Side-chain replacements in an antibody Fv modelled against a bacterial acylphosphatase

The target was a bacterial acylphosphatase, a small enzyme that hydrolyses acyl phosphates.

Target sequence: MAAIIARRFLISGRVQGVFFRWFAKERADSLSLKGWVCNLPDGKVEVWAEGEEDKIRELRSHLQQGPPEAYVTSVQETEEEPRRIYTNFSISHFYR

Starting Fv sequence: VH: QVQLVQSGPEVKKPGASVKVSCKASGYTFTNYYMSWVRQAPGQGLEWLGWINPSSGRTNYAQKFQGRVTMTTDTSTSTASMELRSLRSDDTAVYYCARNNYFYSGSGGSGYEGGFAPWGQGTLVTVSS VL: DIQMTQSPVSLSASVGDRVTITCRASQSVDDDLNWYQQKPGRAPKLLIYYAYKLHTGGPSRFSGRGSETEFSLTISSLQPEDFATYYCQQDLSFSLTFGQGTKLEIK

Co-folded model of the target and the binder:
Amino acid sequence: MAAIIARRFLISGRVQGVFFRWFAKERADSLSLKGWVCNLPDGKVEVWAEGEEDKIRELRSHLQQGPPEAYVTSVQETEEEPRRIYTNFSISHFYR
Amino acid sequence: QVQLVQSGPEVKKPGASVKVSCKASGYTFTNYYMSWVRQAPGQGLEWLGWINPSSGRTNYAQKFQGRVTMTTDTSTSTASMELRSLRSDDTAVYYCARNNYFYSGSGGSGYEGGFAPWGQGTLVTVSS
Amino acid sequence: DIQMTQSPVSLSASVGDRVTITCRASQSVDDDLNWYQQKPGRAPKLLIYYAYKLHTGGPSRFSGRGSETEFSLTISSLQPEDFATYYCQQDLSFSLTFGQGTKLEIK
């Protein structure tokens, strides 16, 4: 079994109101990744993903492309420690 | 000011096709998706699909996949929906409606949502 | 598809009443939930978007609440012109879905 790693992605561009969160969830589910995605108040999308490194790399590629309606200008990736508390990949509500 | 004006009512026989048009005015046509929604007599609202006028990309509800085609003509600001292989249970009022998914990009969450405006509706009657 | 279930299917109320209609999603739709009013023979009209934001020109007696899977529309003081059918609708997923509708009748 490959080790479980965690990554945080910060996605910039025209990425809200274009089904980005749903796109991210579909891709993460197909890769058996755990974590969440949310819209941020500044117009960015944030992703937390835990799983096998090769699957997270595939997810990153999908996030860089985005859904057809999006225009992704950057994807900032940060290494994180797995929290191992997620049972699925969910669309998360942003704190107000 | 912002308007969606649809083509007139249609009467069709089973097995025929129908094309409903929707002319937009008062806004930049390619900035917003267009959805099509129908309502059978006495029934609720049923979403058929959306089209992105800037790219021509579409997404159809599974129930209509293979029977529906949505198109736009950006030179006339017109969206069209064609439904093929008509059946009597396709009798409904068909609406176009603008998706208000517009993000301001001002560093806040000033994004709009929902469907507004709606066209006046087009009655399509399918009877033998 | 994300199923949207409204409750009640119909109700009767008097002018001045406070009325609440609910909408439940089969899975989380975040805040991407809209409410429409439809009067007989008319096209639907957007009332609330993003769960709680009143569409421009909408009466302030209408308010939306909820997030994730549980939502409600409240009319604080029912007026005669509020006789209509109300629909919720999610726009989180590519495949948009409506609730079945709630018919509000004025006694």

The site on the target comprised a loop and helix spanning Gln16 to Lys25, segments around Pro41 and Glu69, and the stretch from Ile91 to Phe94. All structures and effects on binding were computed, and none was measured. Antibody residues are marked HC (heavy chain) or LC (light chain), and unmarked residues belong to the target. Numbering runs sequentially along each chain. Each variant was made from and compared with the incumbent, the best design up to that point.

Variant 1. HC Y33H, G107D and S109R were introduced into the starting Fv, which could not be placed reliably on the target. The variant was predicted to perform worse than the incumbent. Its placement was also uncertain, so no contacts explained the result.

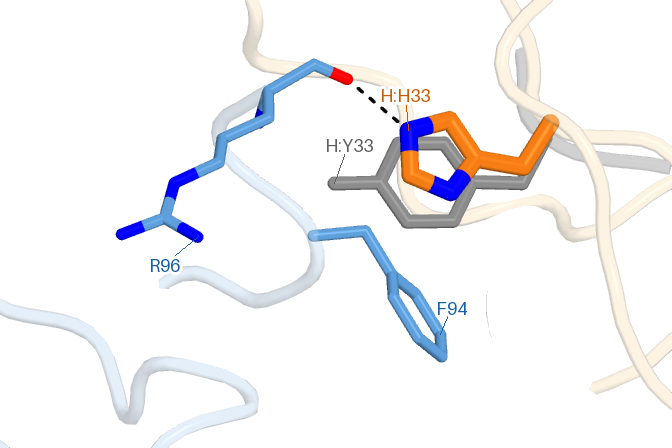
HC Y33H, with the old side chain (gray) overlaid on the new pose, the new side chain in orange, and target Phe94 and Arg96 in blue. In every panel, a dashed line is a polar contact in that particular model; the discussion ignores those that don't recur across predictions.

Variant 2. HC R57V and Y101H were combined with LC L92E, at positions with no established contacts. Set against the incumbent, its modelled binding was inferior, and no dependable binding mode emerged.

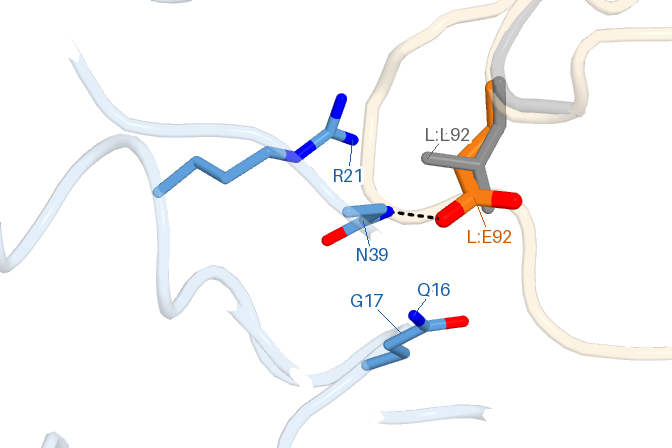
LC L92E with target Gln16, Gly17, Arg21 and Asn39, the old binder overlaid on the new pose.

Variant 3. HC R57L alone removed a positive charge from CDR-H2, whose contacts were undefined. Predicted affinity was roughly retained, the placement stayed unresolved, and the starting Fv remained the incumbent.

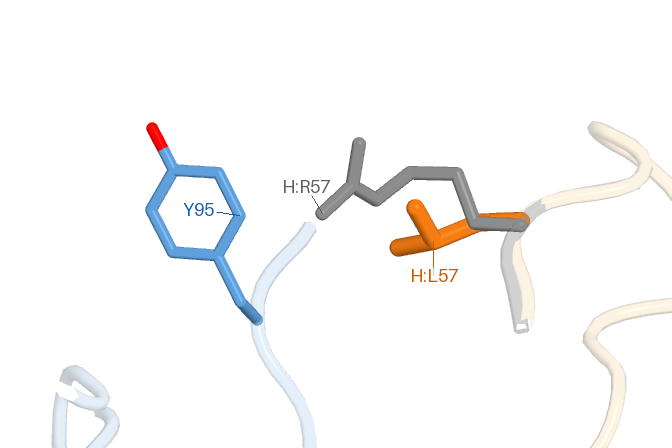
HC R57L with target Tyr95, the old binder overlaid on the new pose.

Variant 4. HC Y103N accompanied LC D30H and S93Y, again at positions without known partners. The computed binding call was a loss, with no trustworthy geometry to interpret.

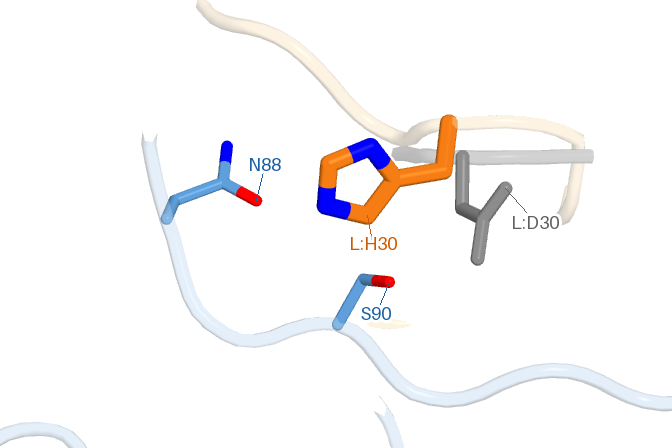
LC D30H with target Asn88 and Ser90, the old binder overlaid on the new pose.

Variant 5. HC R57N and S109A, with LC L92R, replaced residues whose contacts were likewise unassigned. Against the target, the variant was modelled as performing worse than the incumbent. Its orientation was too uncertain to suggest why.

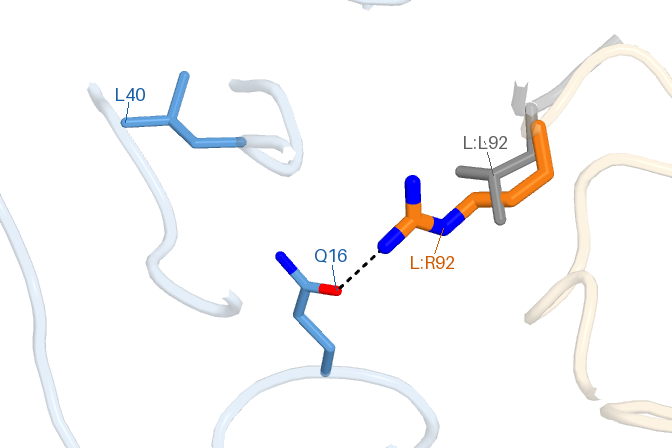
LC L92R with target Gln16 and Leu40, the old binder overlaid on the new pose.

Variant 6. HC G108Y in CDR-H3 and LC F94P in CDR-L3 were made in the still unplaced starting Fv. Predicted binding was far superior, and both replacements were carried forward. In the now defined complex, LC Pro94 lay against Phe19 and Trp22, while HC Tyr108 only grazed Pro41. Proline stacks well on aromatic rings and restrains a loop, making it the likelier contributor, although neither replacement was tested alone.

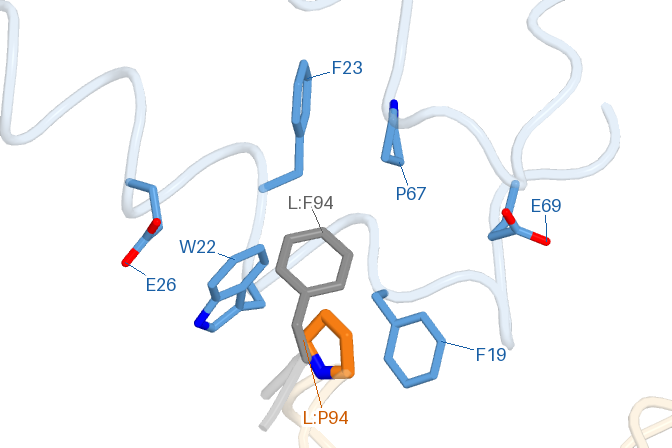
LC F94P with target Phe19, Trp22, Phe23 and nearby residues.

Variant 7. HC Y33H, W50L and S106K were combined. HC Tyr33 had hydrogen-bonded to Glu69, HC Trp50 had rested on Phe19 and Glu69, and HC Ser106 had no stable partner. Predicted affinity diminished. The Fv shifted, with HC His33 meeting Arg14, Val18 and Glu69, HC Leu50 keeping only Phe19, and HC Lys106 remaining free. New hydrogen bonds apparently did not offset the lost links from HC Asn52 and HC Arg57 to Glu69 and from LC Pro94 to Trp22.

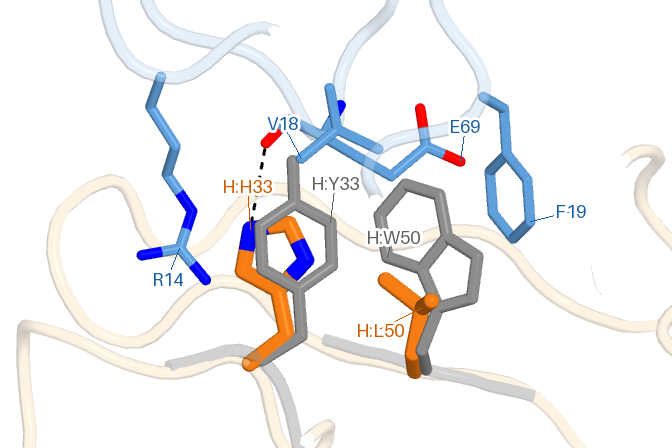
HC Y33H and W50L with target Arg14, Val18, Phe19 and Glu69, the old binder overlaid on the new pose.

Variant 8. LC S93W enlarged a serine that sat against Trp22. The computed binding call was a large loss. The new tryptophan still touched Trp22, and LC Asp30 gained a hydrogen bond to His93, so the contacts did not explain the decline. There may have been too little room for a bulky ring.

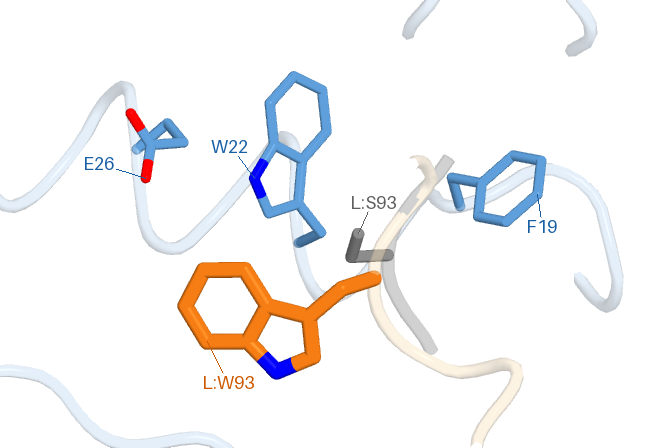
LC S93W with target Phe19, Trp22 and Glu26.

Variant 9. HC W50I and LC L96Q changed two residues that packed against Phe19, the former also against Glu69. The variant was predicted to perform worse than the incumbent. Both new side chains only brushed Phe19, and HC Tyr33 lost its hydrogen bond to Glu69. A smaller residue and a polar one probably covered the phenyl ring less well.

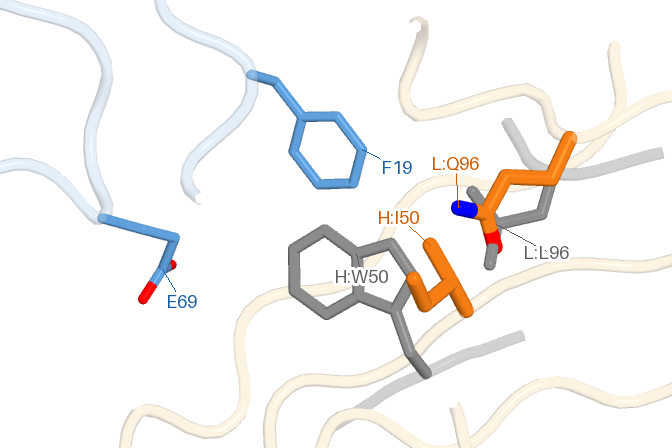
HC W50I and LC L96Q with target Phe19 and Glu69.

Variant 10. HC Y101K, Y108N and S109N altered CDR-H3, where HC Tyr101 had lain on Gly17, HC Tyr108 had grazed Pro41, and HC Ser109 had no lasting contact. Modelled binding was superior, and all three were kept. HC Lys101 retained Gly17 but sat near the like-charged Arg21, and both asparagines lightly touched Gln16 and nearby residues. HC Phe102 gained contact with Phe19, and hydrogen bonds formed from HC Tyr111 to the Leu40 backbone and from LC Asp30 to His93. These indirect gains may have outweighed any repulsion.

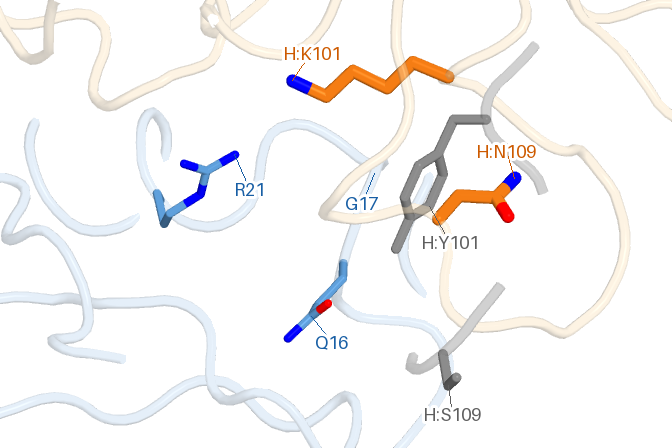
HC Y101K and S109N with target Gln16, Gly17 and Arg21.

Variant 11. HC G110T was paired with LC D30E. The glycine had skimmed Gln16, Gly17 and Asn39, while the aspartate had formed a salt bridge with Arg21 and contacted Ile91 and His93. Predicted affinity fell sharply. LC Glu30 preserved those interactions, but HC Thr110 had no stable contact, HC Tyr111 lost its bond to Leu40, and HC Trp50 left Glu69. The loop may have needed glycine's flexibility, though the two effects were not separated.

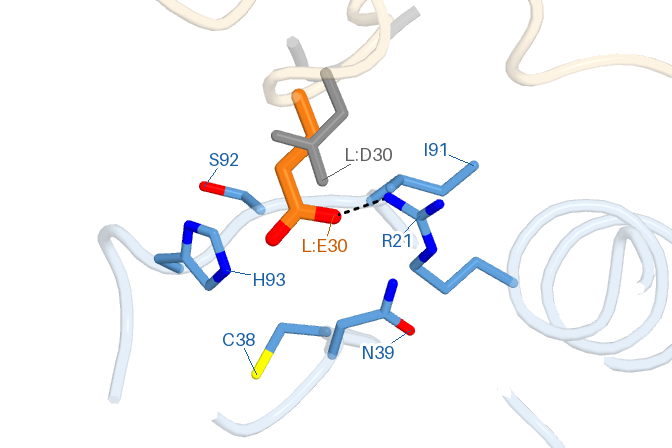
LC D30E with target Arg21, Cys38, Ile91, His93 and nearby residues.

Variant 12. HC Y33R alone replaced the CDR-H1 tyrosine that touched and hydrogen-bonded to Glu69. The computed binding call was a gain, and this variant became the incumbent. HC Arg33 formed a salt bridge with Glu69, bonded to the Gly17 backbone and lay along Phe19. The Fv shifted, bringing LC Glu68 onto Ser92 and Phe94 while HC Phe102 left Phe19. Arginine plausibly suited this spot because one long, cationic side chain could engage an acid, a backbone and a ring.

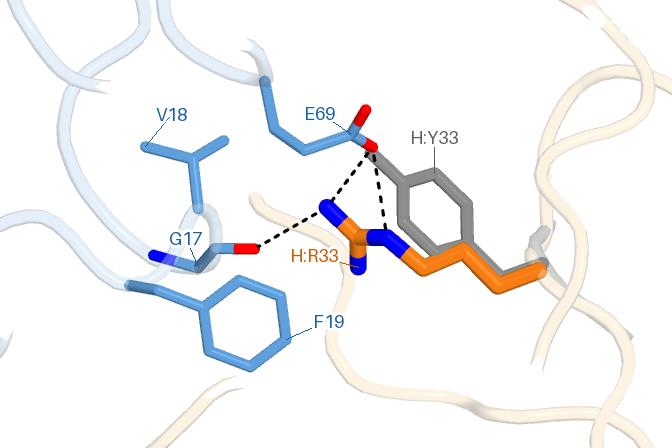
HC Y33R with target Gly17, Val18, Phe19 and Glu69.

Variant 13. LC S28N and L92A replaced a serine bonded to the Ile91 backbone and a leucine resting on Arg21 and Ile91. The variant was predicted to perform far worse and could no longer be placed reliably. Either replacement might have loosened the hold around Ile91.

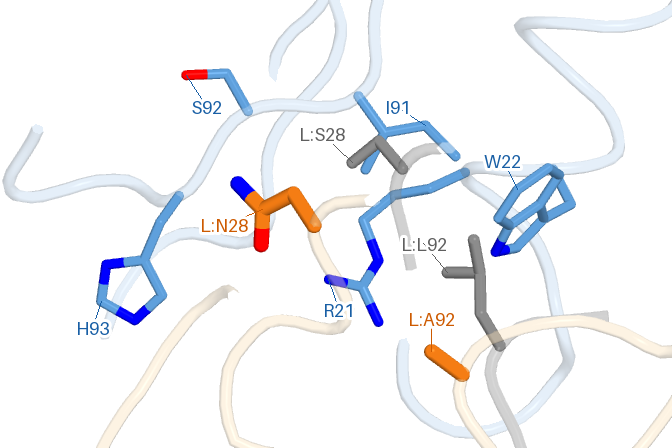
LC L92A and S28N with target Arg21, Trp22, Ile91, Ser92 and His93.

Variant 14. HC R33Y was joined by LC S93I and P94M. The arginine had engaged Gly17, Phe19 and Glu69, the serine Trp22, and the proline both Phe19 and Trp22. Modelled binding was far inferior, with no credible placement. Disturbing both chains around Phe19 was a possible cause.

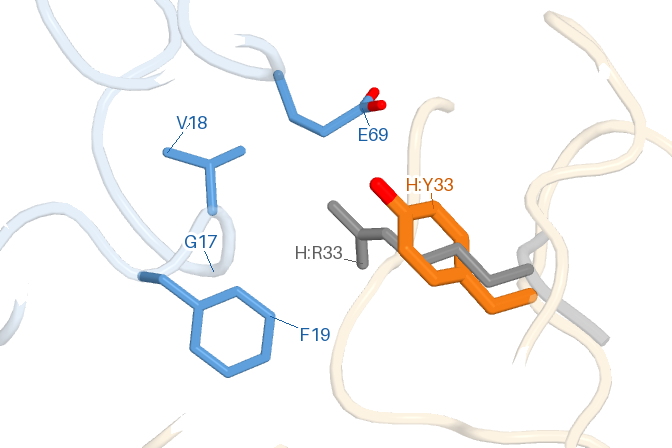
HC R33Y with target Gly17, Val18, Phe19 and Glu69.

Variant 15. HC G107D and LC P94I replaced a glycine that grazed Pro41 and the proline lying on Phe19 and Trp22. Expected affinity diminished greatly. HC Asp107 found no steady partner, LC Ile94 kept Phe19 but lost Trp22, and HC Arg33 no longer packed against Glu69. Hydrophobicity alone seemed not to substitute for proline's shape, although the aspartate may also have contributed.

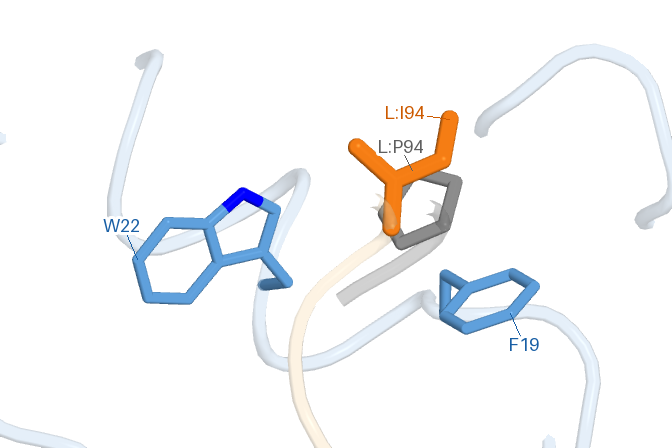
LC P94I with target Phe19 and Trp22.

Variant 16. LC D30S and D31T neutralized two CDR-L1 acids, the first of which had paired with Arg21 and touched Ile91 while the second brushed His93. The computed binding call was a loss. LC Thr31 packed against His93, but LC Ser30 made only glancing contacts, and hydrogen bonds from LC Ser28 to Ile91 and LC Glu68 to Ser92 disappeared. Losing the Arg21 salt bridge was a likely factor.

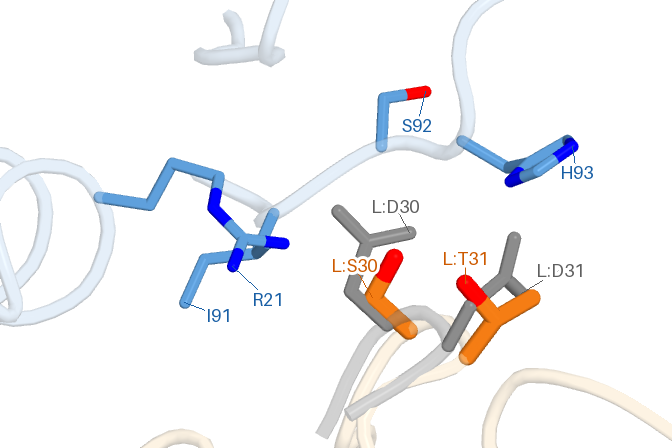
LC D30S and D31T with target Arg21, Ile91, Ser92 and His93.

Variant 17. HC R33F and R57N replaced both arginines that formed salt bridges with Glu69. The variant was predicted to perform far worse than the incumbent. In a shifted complex, both new residues touched Glu69 and HC Asn57 hydrogen-bonded to it, but bonds to Gly17, Ile91 and Ser92 were lost. Neutral contacts appeared to be a poor substitute for charge pairing.

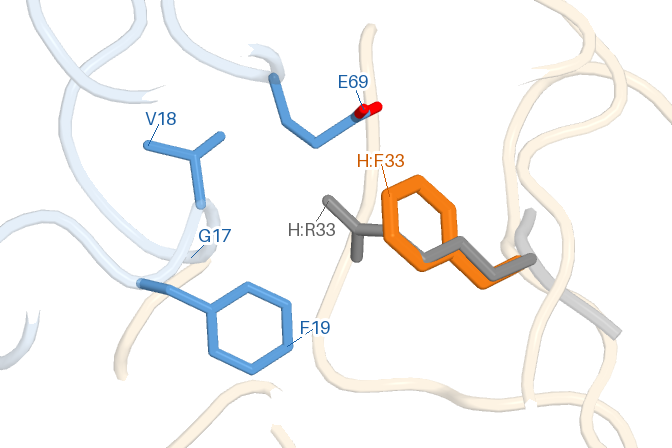
HC R33F with target Gly17, Val18, Phe19 and Glu69.

Variant 18. HC R33Y was combined with LC D32E and L96V. The arginine had contacted Gly17, Phe19 and Glu69, the aspartate had paired with Arg21, and the leucine had just reached Phe19. Modelled binding was far inferior. LC Glu32 kept its salt bridge, but HC Tyr33 held only Glu69, without charge pairing, and LC Val96 lost contact. The reversion probably accounted for part of the decline, consistent with variant 12.

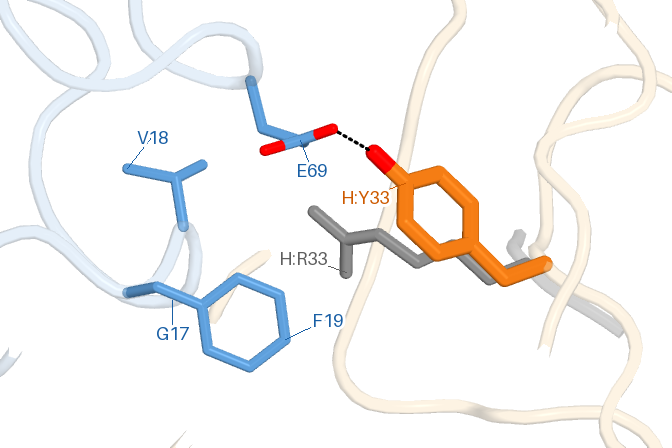
HC R33Y with target Gly17, Val18, Phe19 and Glu69.

The best design overall was variant 12, which differed from the start by HC Y33R, Y101K, G108N and S109N and LC F94P. Its interface was modelled with confidence, and its predicted binding was far better than that of the starting Fv.

Final sequence: VH: QVQLVQSGPEVKKPGASVKVSCKASGYTFTNYRMSWVRQAPGQGLEWLGWINPSSGRTNYAQKFQGRVTMTTDTSTSTASMELRSLRSDDTAVYYCARNNKFYSGSGNNGYEGGFAPWGQGTLVTVSS VL: DIQMTQSPVSLSASVGDRVTITCRASQSVDDDLNWYQQKPGRAPKLLIYYAYKLHTGGPSRFSGRGSETEFSLTISSLQPEDFATYYCQQDLSPSLTFGQGTKLEIK

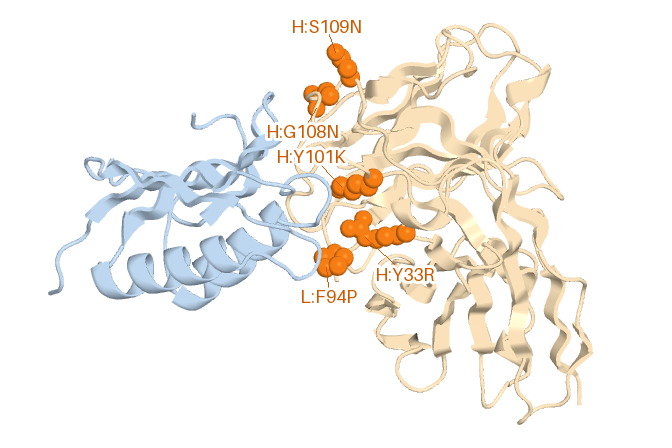
The whole final complex, with the target in pale blue, the Fv in pale orange and side chains that differ from the start as orange spheres.

Overall, the predictions favored close packing on the target's Phe19 and Trp22, flanked by complementary charges. The aromatic pair was best served by proline at LC 94, a small residue at LC 93 and tryptophan at HC 50. Glu69 was best matched by arginines at HC 33 and HC 57 with a hydrogen bond from HC Asn52, and Arg21 by aspartates at LC 30 and LC 32. LC Leu92 supplied hydrophobic contact with Ile91, while LC Ser28 and LC Glu68 hydrogen-bonded along the same strand. The predictions disfavored bulk at LC 93, thinner cover over Phe19, neutral residues in place of the salt bridges, and replacement of LC Pro94 or HC Gly110. Only the preferences at HC 33 and LC 93 rested on single replacements, and the rest were inferred from combined changes and modelled contacts.